Mutating a minibinder against UDP-N-acetylglucosamine kinase

The target was UDP-N-acetylglucosamine kinase from Bacillales, possibly a single domain of it: MHKHTPEMYMFAGNNGSGKSTLRSLIIDKVGIPINIDPDAIALRLDPGNPEAKRITAGREVIRTVNEYLKQGKNFSIETTFSGNNAIRQIKKAKKLGYVVTLIYVVLRKVDQNIKRVAMRVENGGHPIPTEDIVRRNVTSFRTFMSMLIW

The starting binder was: MEPEQLSFEEAMEKFEKAKHTGEPITVVHFDPPPAIYFATDDEGAIEEVAETVLRLRRRREEEEEEEQ

In silico complex, binder last:
Amino acid sequence: MHKHTPEMYMFAGNNGSGKSTLRSLIIDKVGIPINIDPDAIALRLDPGNPEAKRITAGREVIRTVNEYLKQGKNFSIETTFSGNNAIRQIKKAKKLGYVVTLIYVVLRKVDQNIKRVAMRVENGGHPIPTEDIVRRNVTSFRTFMSMLIW
Amino acid sequence: MEPEQLSFEEAMEKFEKAKHTGEPITVVHFDPPPAIYFATDDEGAIEEVAETVLRLRRRREEEEEEEQ
């Protein structure tokens, strides 16, 4: 192990944006097997109703990120980027000497996000209320813009 | 090949244009601030972003090796 700078990859974007696809293309080539996905955690906690575990999953994400940051591990995290927790995680990682790579994926129209989520549900994915997808389209972009002026 | 860099004003203009028109854009990593990449409804754009991220990572690793 001759490279010592820890890496955090943040794949940000609304549901259905393609952030998981982009993560897969990158992470296999960089050799970072650890990924933190709040939706996967919620699904693991309650496969029949992962929405009921969203807050609990969010707390687990925070604890897991803090542990990996303390250990200096390389990891990736997926986020809808619809709140300020992602920004706080980036600031903490940079303060600890991490190289942070933020990748924000946005589709031209939110109708495309809605369609892609519907296709995932047909293939066994968890449904997401359309109103949440529409709201997150706005809030994720607002969060991203706040990073540019930061 | 050096990645294209955007000033804050240029990045802001691109994002406001994309929000208004829905046109696809790609934003290249800046250090600092953290890396910022932007893909739209084109699957080819997602692959281009992935290639750009990998190229920038290799360049950073090479620079760190030279410092050691």
């Amino acid at each position: 192990m001759h490279k010592h700078t820890p890496e955090m990859y943040m794949f940000a974007g609304n549901n259905g944006s393609g952030k998981s696809t982009l993560r897969s293309l990158i992470i296999d080539k960089v050799g970072i097997p650890i990924n933190i996905d709040p939706d996967a955690i919620a699904l693991r906690l309650d496969p029949g109703n992962p929405e009921a575990k969203r807050i609990t999953a969010g707390r687990e994400v925070i604890r897991t990120v803090n542990e990996y940051l303390k250990q200096g591990k390389n990891f990736s995290i997926e986020t809808t980027f619809s709140g300020n927790n992602a920004i706080r995680q980036i600031k903490k990682a940079k303060k600890l000497g991490y190289v942070v790579t933020l990748i924000y994926v946005v589709l031209r129209k939110v109708d495309q996000n809605i369609k892609r989520v519907a296709m995932r549900v047909e293939n066994g994915g968890h449904p997401i209320p359309t109103e949440d997808i529409v709201r997150r389209n706005v809030t994720s972009f607002r969060t991203f813009m706040s990073m540019l002026i930061w | 090949m050096e990645p294209e860099q955007l000033s804050f004003e240029e990045a802001m203009e691109k994002f406001e244009k994309a929000k208004h028109t829905g046109e696809p854009i790609t934003v290249v990593h800046f250090d600092p601030p953290p890396a910022i990449y932007f893909a739209t409804d084109d699957e080819g754009a997602i692959e281009e972003v992935a290639e750009t991220v990998l190229r920038l990572r290799r360049r950073r690793e090479e620079e760190e090796e030279e410092e050691q």

All structures and effects described here came from computer prediction, and none was confirmed by experiment.

1. The Leu54Met and Arg57Phe mutations were predicted to compromise affinity for the target. In the binder's second helix, Leu54 had rested against target Lys29, while Arg57 had formed a salt bridge with target Glu7 and a hydrogen bond with target Tyr9. Phenylalanine can replace neither polar bond, a plausible cause, though the variant could not be placed reliably on the target.

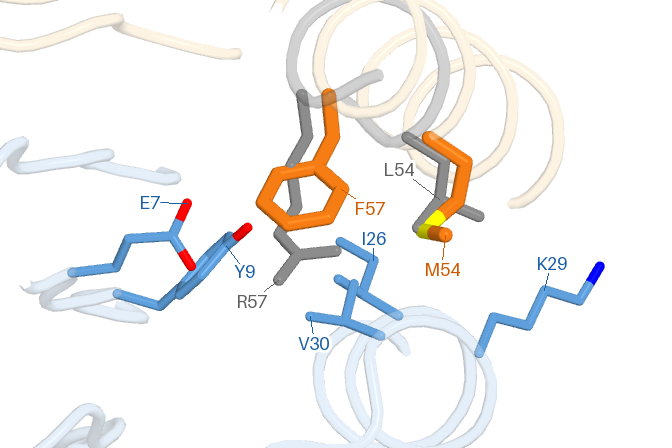
Leu54Met and Arg57Phe near target Glu7, Tyr9 and Lys29, with old side chains in gray, new ones in orange and target residues in blue. These views use one predicted model apiece and draw its polar contacts as dashes; the description keeps to bonds found in a majority of the models.

2. With Phe15Ala, Ala50Phe and Arg57Tyr, affinity was expected to decrease. Phe15, in the first helix, had lain against target Phe141, Phe144 and Met145, and Ala50, in the second, against target Leu25 and Ile26. The binding mode became uncertain. Lost hydrophobic surface at 15, crowding at 50 and the missing charge at 57 could each have contributed.

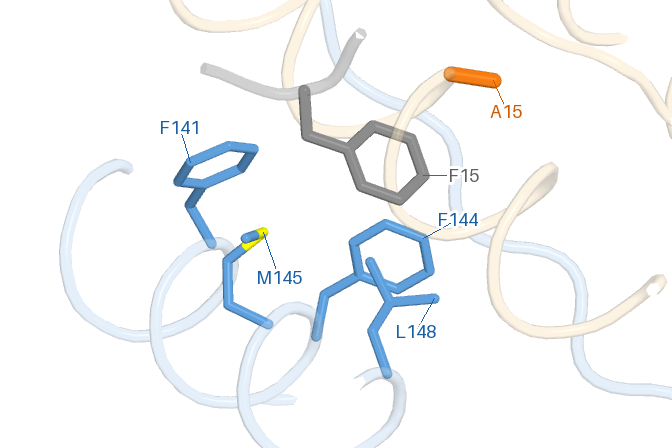
Phe15Ala, with the variant laid onto the earlier design's pose, beside target Phe141, Phe144 and Met145.

3. In the Ala35Thr, Glu51Asp and Glu61Arg variant, the modelled bond with the target was stronger than in the running best. On the binder's second strand, Thr35 kept alanine's backbone pairing with target Leu102 and extended it to target Val100. In the second helix, Arg61 turned a like-charge encounter with target Glu7 into a salt bridge, while position 51 had no consistent contact before or after. Either gain may have helped, and all three mutations were carried forward.

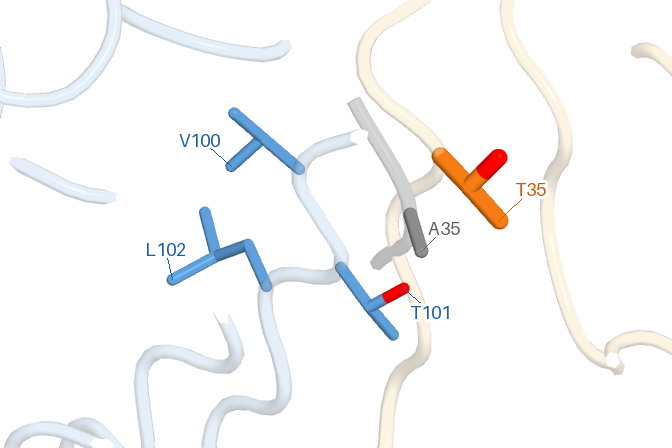
Ala35Thr beside target Val100, Thr101 and Leu102.

4. Predicted binding after Ala39Glu, Ile46Leu, Leu54Val and Arg60Glu was reduced, and no dependable pose emerged. Ala39 had paired through its backbone with target Tyr104 and Val106, Ile46 had touched target Leu22, and Leu54 target Lys29. Arg60 had formed a salt bridge with target Glu7, so reversing its charge may have introduced repulsion, although the other mutations could share the blame.

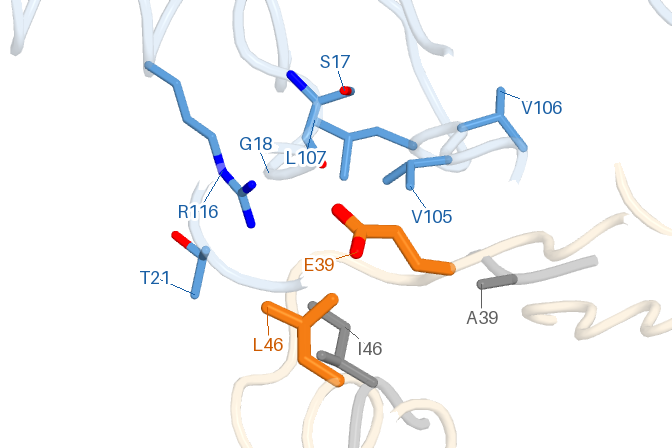
Ala39Glu and Ile46Leu with nearby target residues, including Thr21, Val105 and Val106.

5. Given Thr21Ser, the binder was expected to bind the target no differently. This loop position only grazed target Arg108 with either side chain, so threonine's methyl group apparently mattered little. The running best stood.

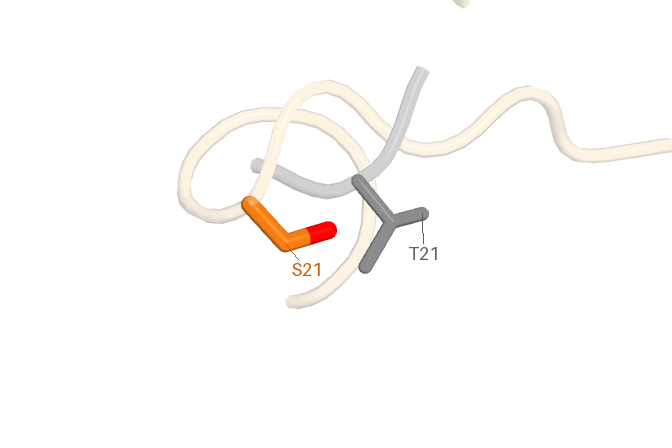
Thr21Ser, with the old binder laid onto the new pose and no target residue close enough to draw.

6. Per the model, Thr35Ser probably did not alter affinity. Serine preserved the hydrogen bonds to target Val100 and Leu102, as suits a pairing made by the backbone rather than the side chain. Thr35 stayed in the running best.

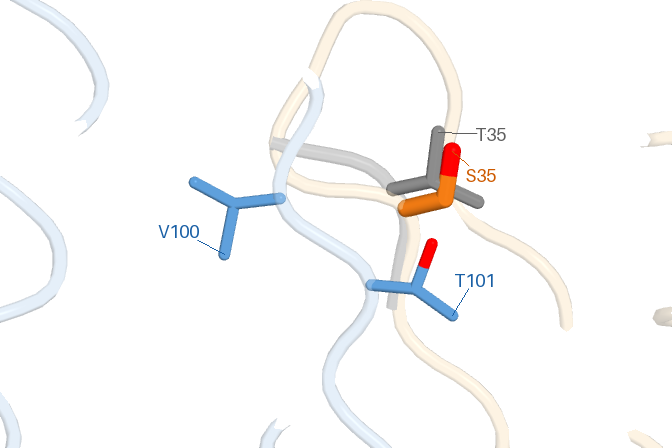
Thr35Ser beside target Val100 and Thr101.

7. The Phe30Glu, Asp41Glu and Val49Thr mutations were predicted to spare affinity. Glu30, on the first strand, gave up phenylalanine's packing against target Leu148, and Thr49, in the second helix, only brushed target Leu22, on which valine had packed. The longer Glu41, in a loop, gained a salt bridge with target Arg116 and a backbone bond with target Val106. Gains and losses may have cancelled, and none of the three was kept.

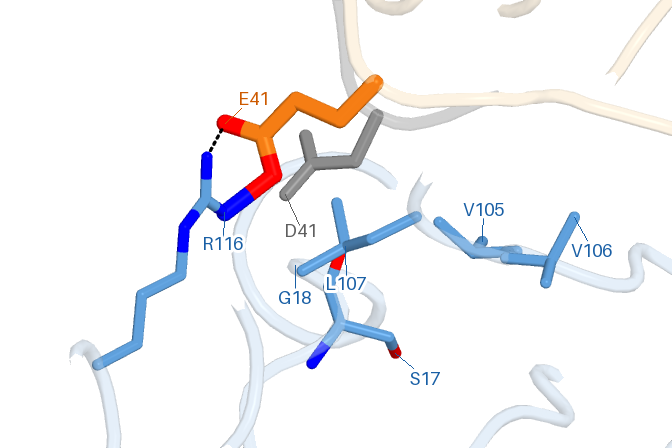
Asp41Glu near target Val106, Leu107 and Arg116.

8. In the event of Ile36Val, Ala50Leu and Glu64Asp, affinity was expected to fall sharply. Ile36, on the second strand, had packed against target Leu102 and Phe144, and Glu64, in the second helix, had hydrogen-bonded to target Thr5. No trustworthy pose remained to inspect. As in variant 2, a larger residue at 50 may have crowded target Leu25 and Ile26.

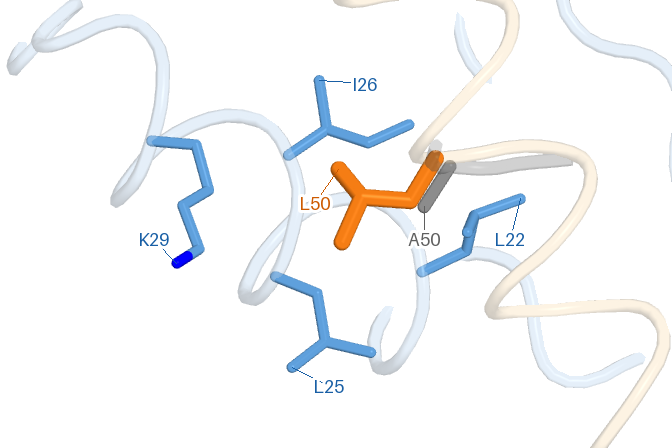
Ala50Leu near target Leu22, Leu25, Ile26 and Lys29.

9. In the Pro34Phe and Phe38Leu variant, the computed bond with the target was stronger than in the running best. Both sit on the second strand. Pro34 had touched target Ile90, Val100 and Trp150; phenylalanine left Trp150 but also reached target Lys94, Leu102 and Met147. Leu38 retained target Phe144 and added target Tyr104. Fuller coverage of this largely hydrophobic surface probably helped, and both mutations were adopted.

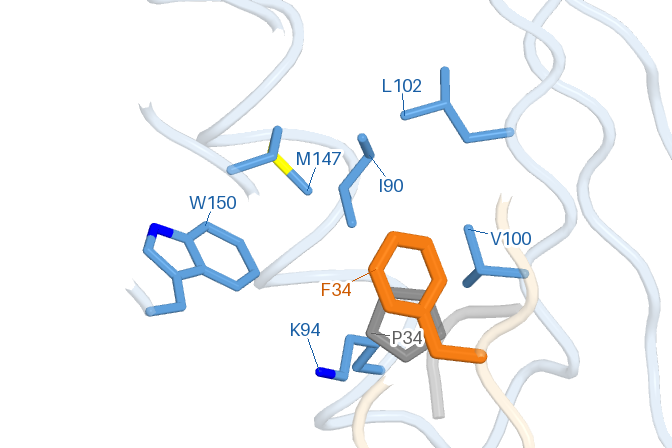
Pro34Phe among target Ile90, Lys94, Val100, Leu102, Met147 and Trp150.

10. Modelled binding after Glu16Tyr, Ile36Arg, Leu54Arg and Arg57Pro was greatly reduced, with the complex poorly defined. Glu16, in the first helix, had touched target Phe141. The other mutations offered several possible causes: a charge at 36 facing hydrophobic target Leu102 and Phe144, a positive charge at 54 beside target Lys29, and a helix-breaking proline in place of the salt bridge to target Glu7.

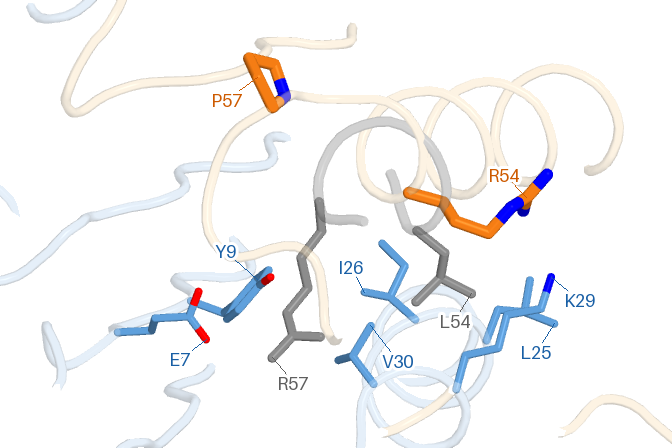
Leu54Arg and Arg57Pro near target Glu7, Tyr9, Ile26 and Lys29.

11. Given Ile36Val and Glu47Gln, the binder was predicted to bind about as well as before. Valine still packed against target Leu102 and Phe144, and position 47, in the second helix, stayed at the fringe of target Leu25. This suggested that Ile36Val alone had not caused the large drop in variant 8. Neither mutation was retained.

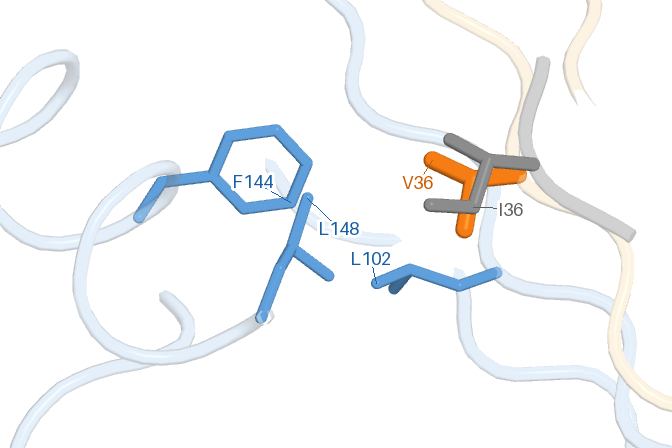
Ile36Val beside target Leu102, Phe144 and Leu148.

12. Per the model, Tyr37Phe, Asp42Ala and Val53Met probably boosted affinity. On the second strand, Phe37 kept tyrosine's packing on target Thr101 and Ile103 and its backbone pairing, so the hydroxyl seemed dispensable. In the second helix, Ala42 traded a salt bridge with target Arg108 for contact with target Gly18. Met53 kept valine's partners, target Ile26 and Ile103, and stretched to target Tyr9 and Val30, perhaps filling that hydrophobic space better. All three entered the running best.

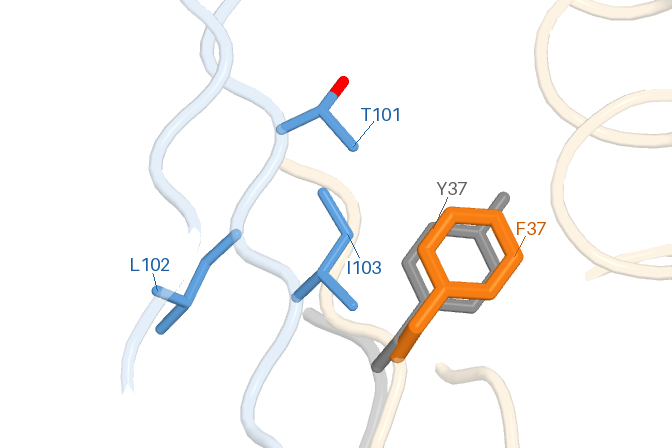
Tyr37Phe beside target Thr101, Leu102 and Ile103.

13. The Thr21Ser, Pro33Gly, Ala39Val and Ile46Ala mutations were predicted to raise affinity. In a loop, Pro33 had packed on target Val99; glycine, which has the backbone NH that proline lacks, hydrogen-bonded to the backbone of target Val100. Val39 kept its strand pairing and added packing on target Leu22. Ala46 withdrew from target Leu22 and Lys29 but still touched target Leu25, possibly making room for Val39. Ser21 made no lasting contact. The four were carried forward together.

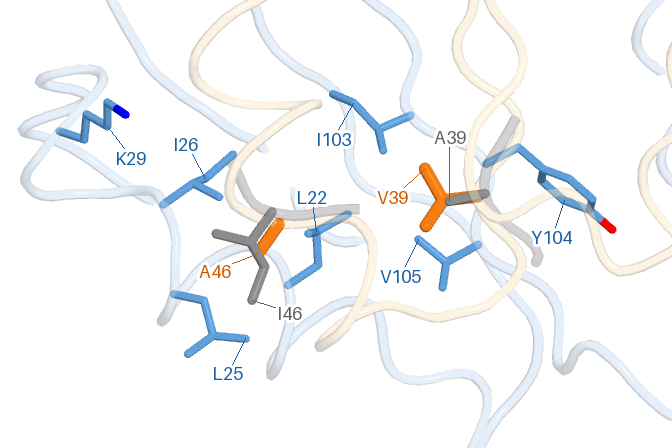
Ala39Val and Ile46Ala near target Leu22, Leu25, Tyr104 and Val105.

14. With Phe15Glu, Gly33Glu, Phe34Asn and Leu38Gln, affinity was expected to decrease steeply. Glu33 lost the backbone bond to target Val100, and Asn34 lost target Ile90 and Val100, touching only target Lys94. Glu15 lay against target Phe141, Phe144 and Met145, and Gln38 against target Tyr104, Val106 and Phe144. Contact thus persisted, but polar groups on these hydrophobic surfaces probably shed water without gaining enough in return.

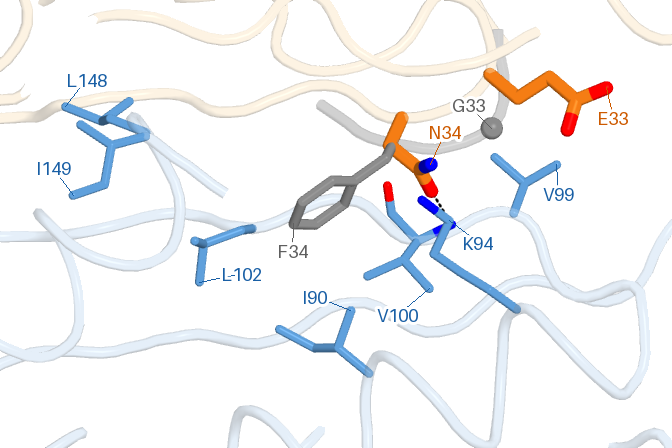
Gly33Glu and Phe34Asn near target Ile90, Lys94, Val99 and Val100.

15. In the Val49Ala variant, the predicted bond with the target was stronger than in the running best. Valine had only skimmed target Ile26, and alanine only skimmed target Leu22, so local contacts did not explain the gain. The binder may have settled differently, since its Ala11 now packed on target Leu148 and its Lys19 moved from target Val106 to target Arg108. The mutation was kept.

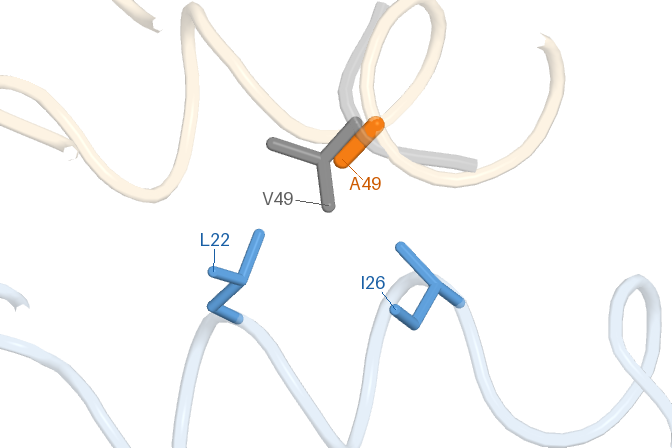
Val49Ala near target Leu22 and Ile26.

16. Computed binding after Lys19Val, Thr40Met, Glu43Lys and Arg57Leu was much reduced. Leu57 packed on target Tyr9 but lacked arginine's salt bridge to target Glu7 and hydrogen bond to the backbone of target Val30. Lys43, in the second helix, lost glutamate's contact with target Leu25, and Val19, in the first, kept only a backbone-mediated bond to target Arg108. New packing by Met40, in a loop, on target Val106 and Arg108 apparently could not compensate.

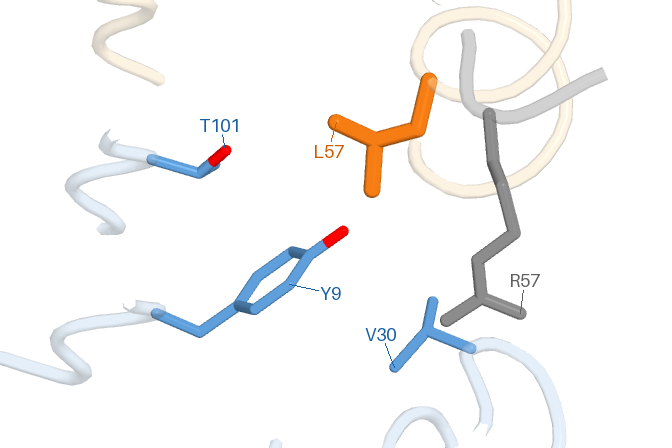
Arg57Leu, with the old binder laid onto the new pose, near target Tyr9, Val30 and Thr101.

The best design overall was variant 15, which had a confidently modelled interface and was predicted to bind far better than the starting binder: MEPEQLSFEEAMEKFEKAKHSGEPITVVHFDPGFTIFLVTDAEGAAEEAADTMLRLRRRRREEEEEEQ

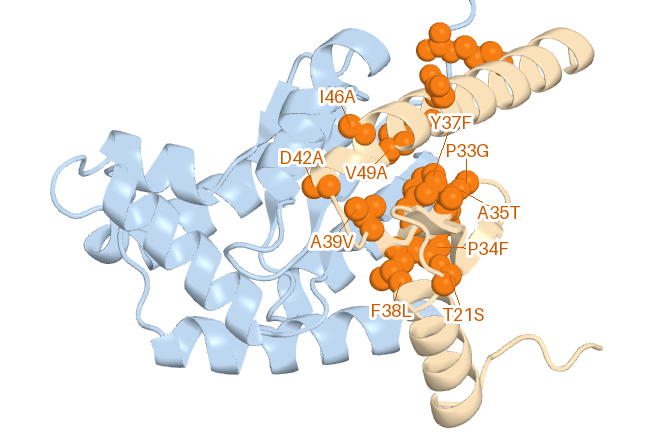
The final complex, with the target in pale blue, the binder in pale orange and side chains that differ from the start as orange spheres.

For this target, the predictions favored a binder whose residues 33 to 39 paired through their backbone with the target strand from Val100 to Val106. They favored glycine at 33 and hydrophobic side chains along the strand: Phe34, Ile or Val36, Phe37, Leu38 and Val39, with threonine or serine at 35. In the first helix, Phe15 covered target Phe141 and Phe144. The second helix fared best with alanine at 42, 46, 49 and 50, facing the target stretch from Gly18 to Lys29, followed by the longer Met53 and Leu54, and by Arg57 and Arg60 paired with target Glu7.

The predictions disfavored charged or polar residues on the hydrophobic surfaces at 15, 34, 36 and 38, bulk at 50, and acid at 39 or 60. Every variant that replaced Leu54 or Arg57 also fared worse. Most of these preferences were inferred from combined mutations, and only Val49Ala was shown to improve predicted binding on its own.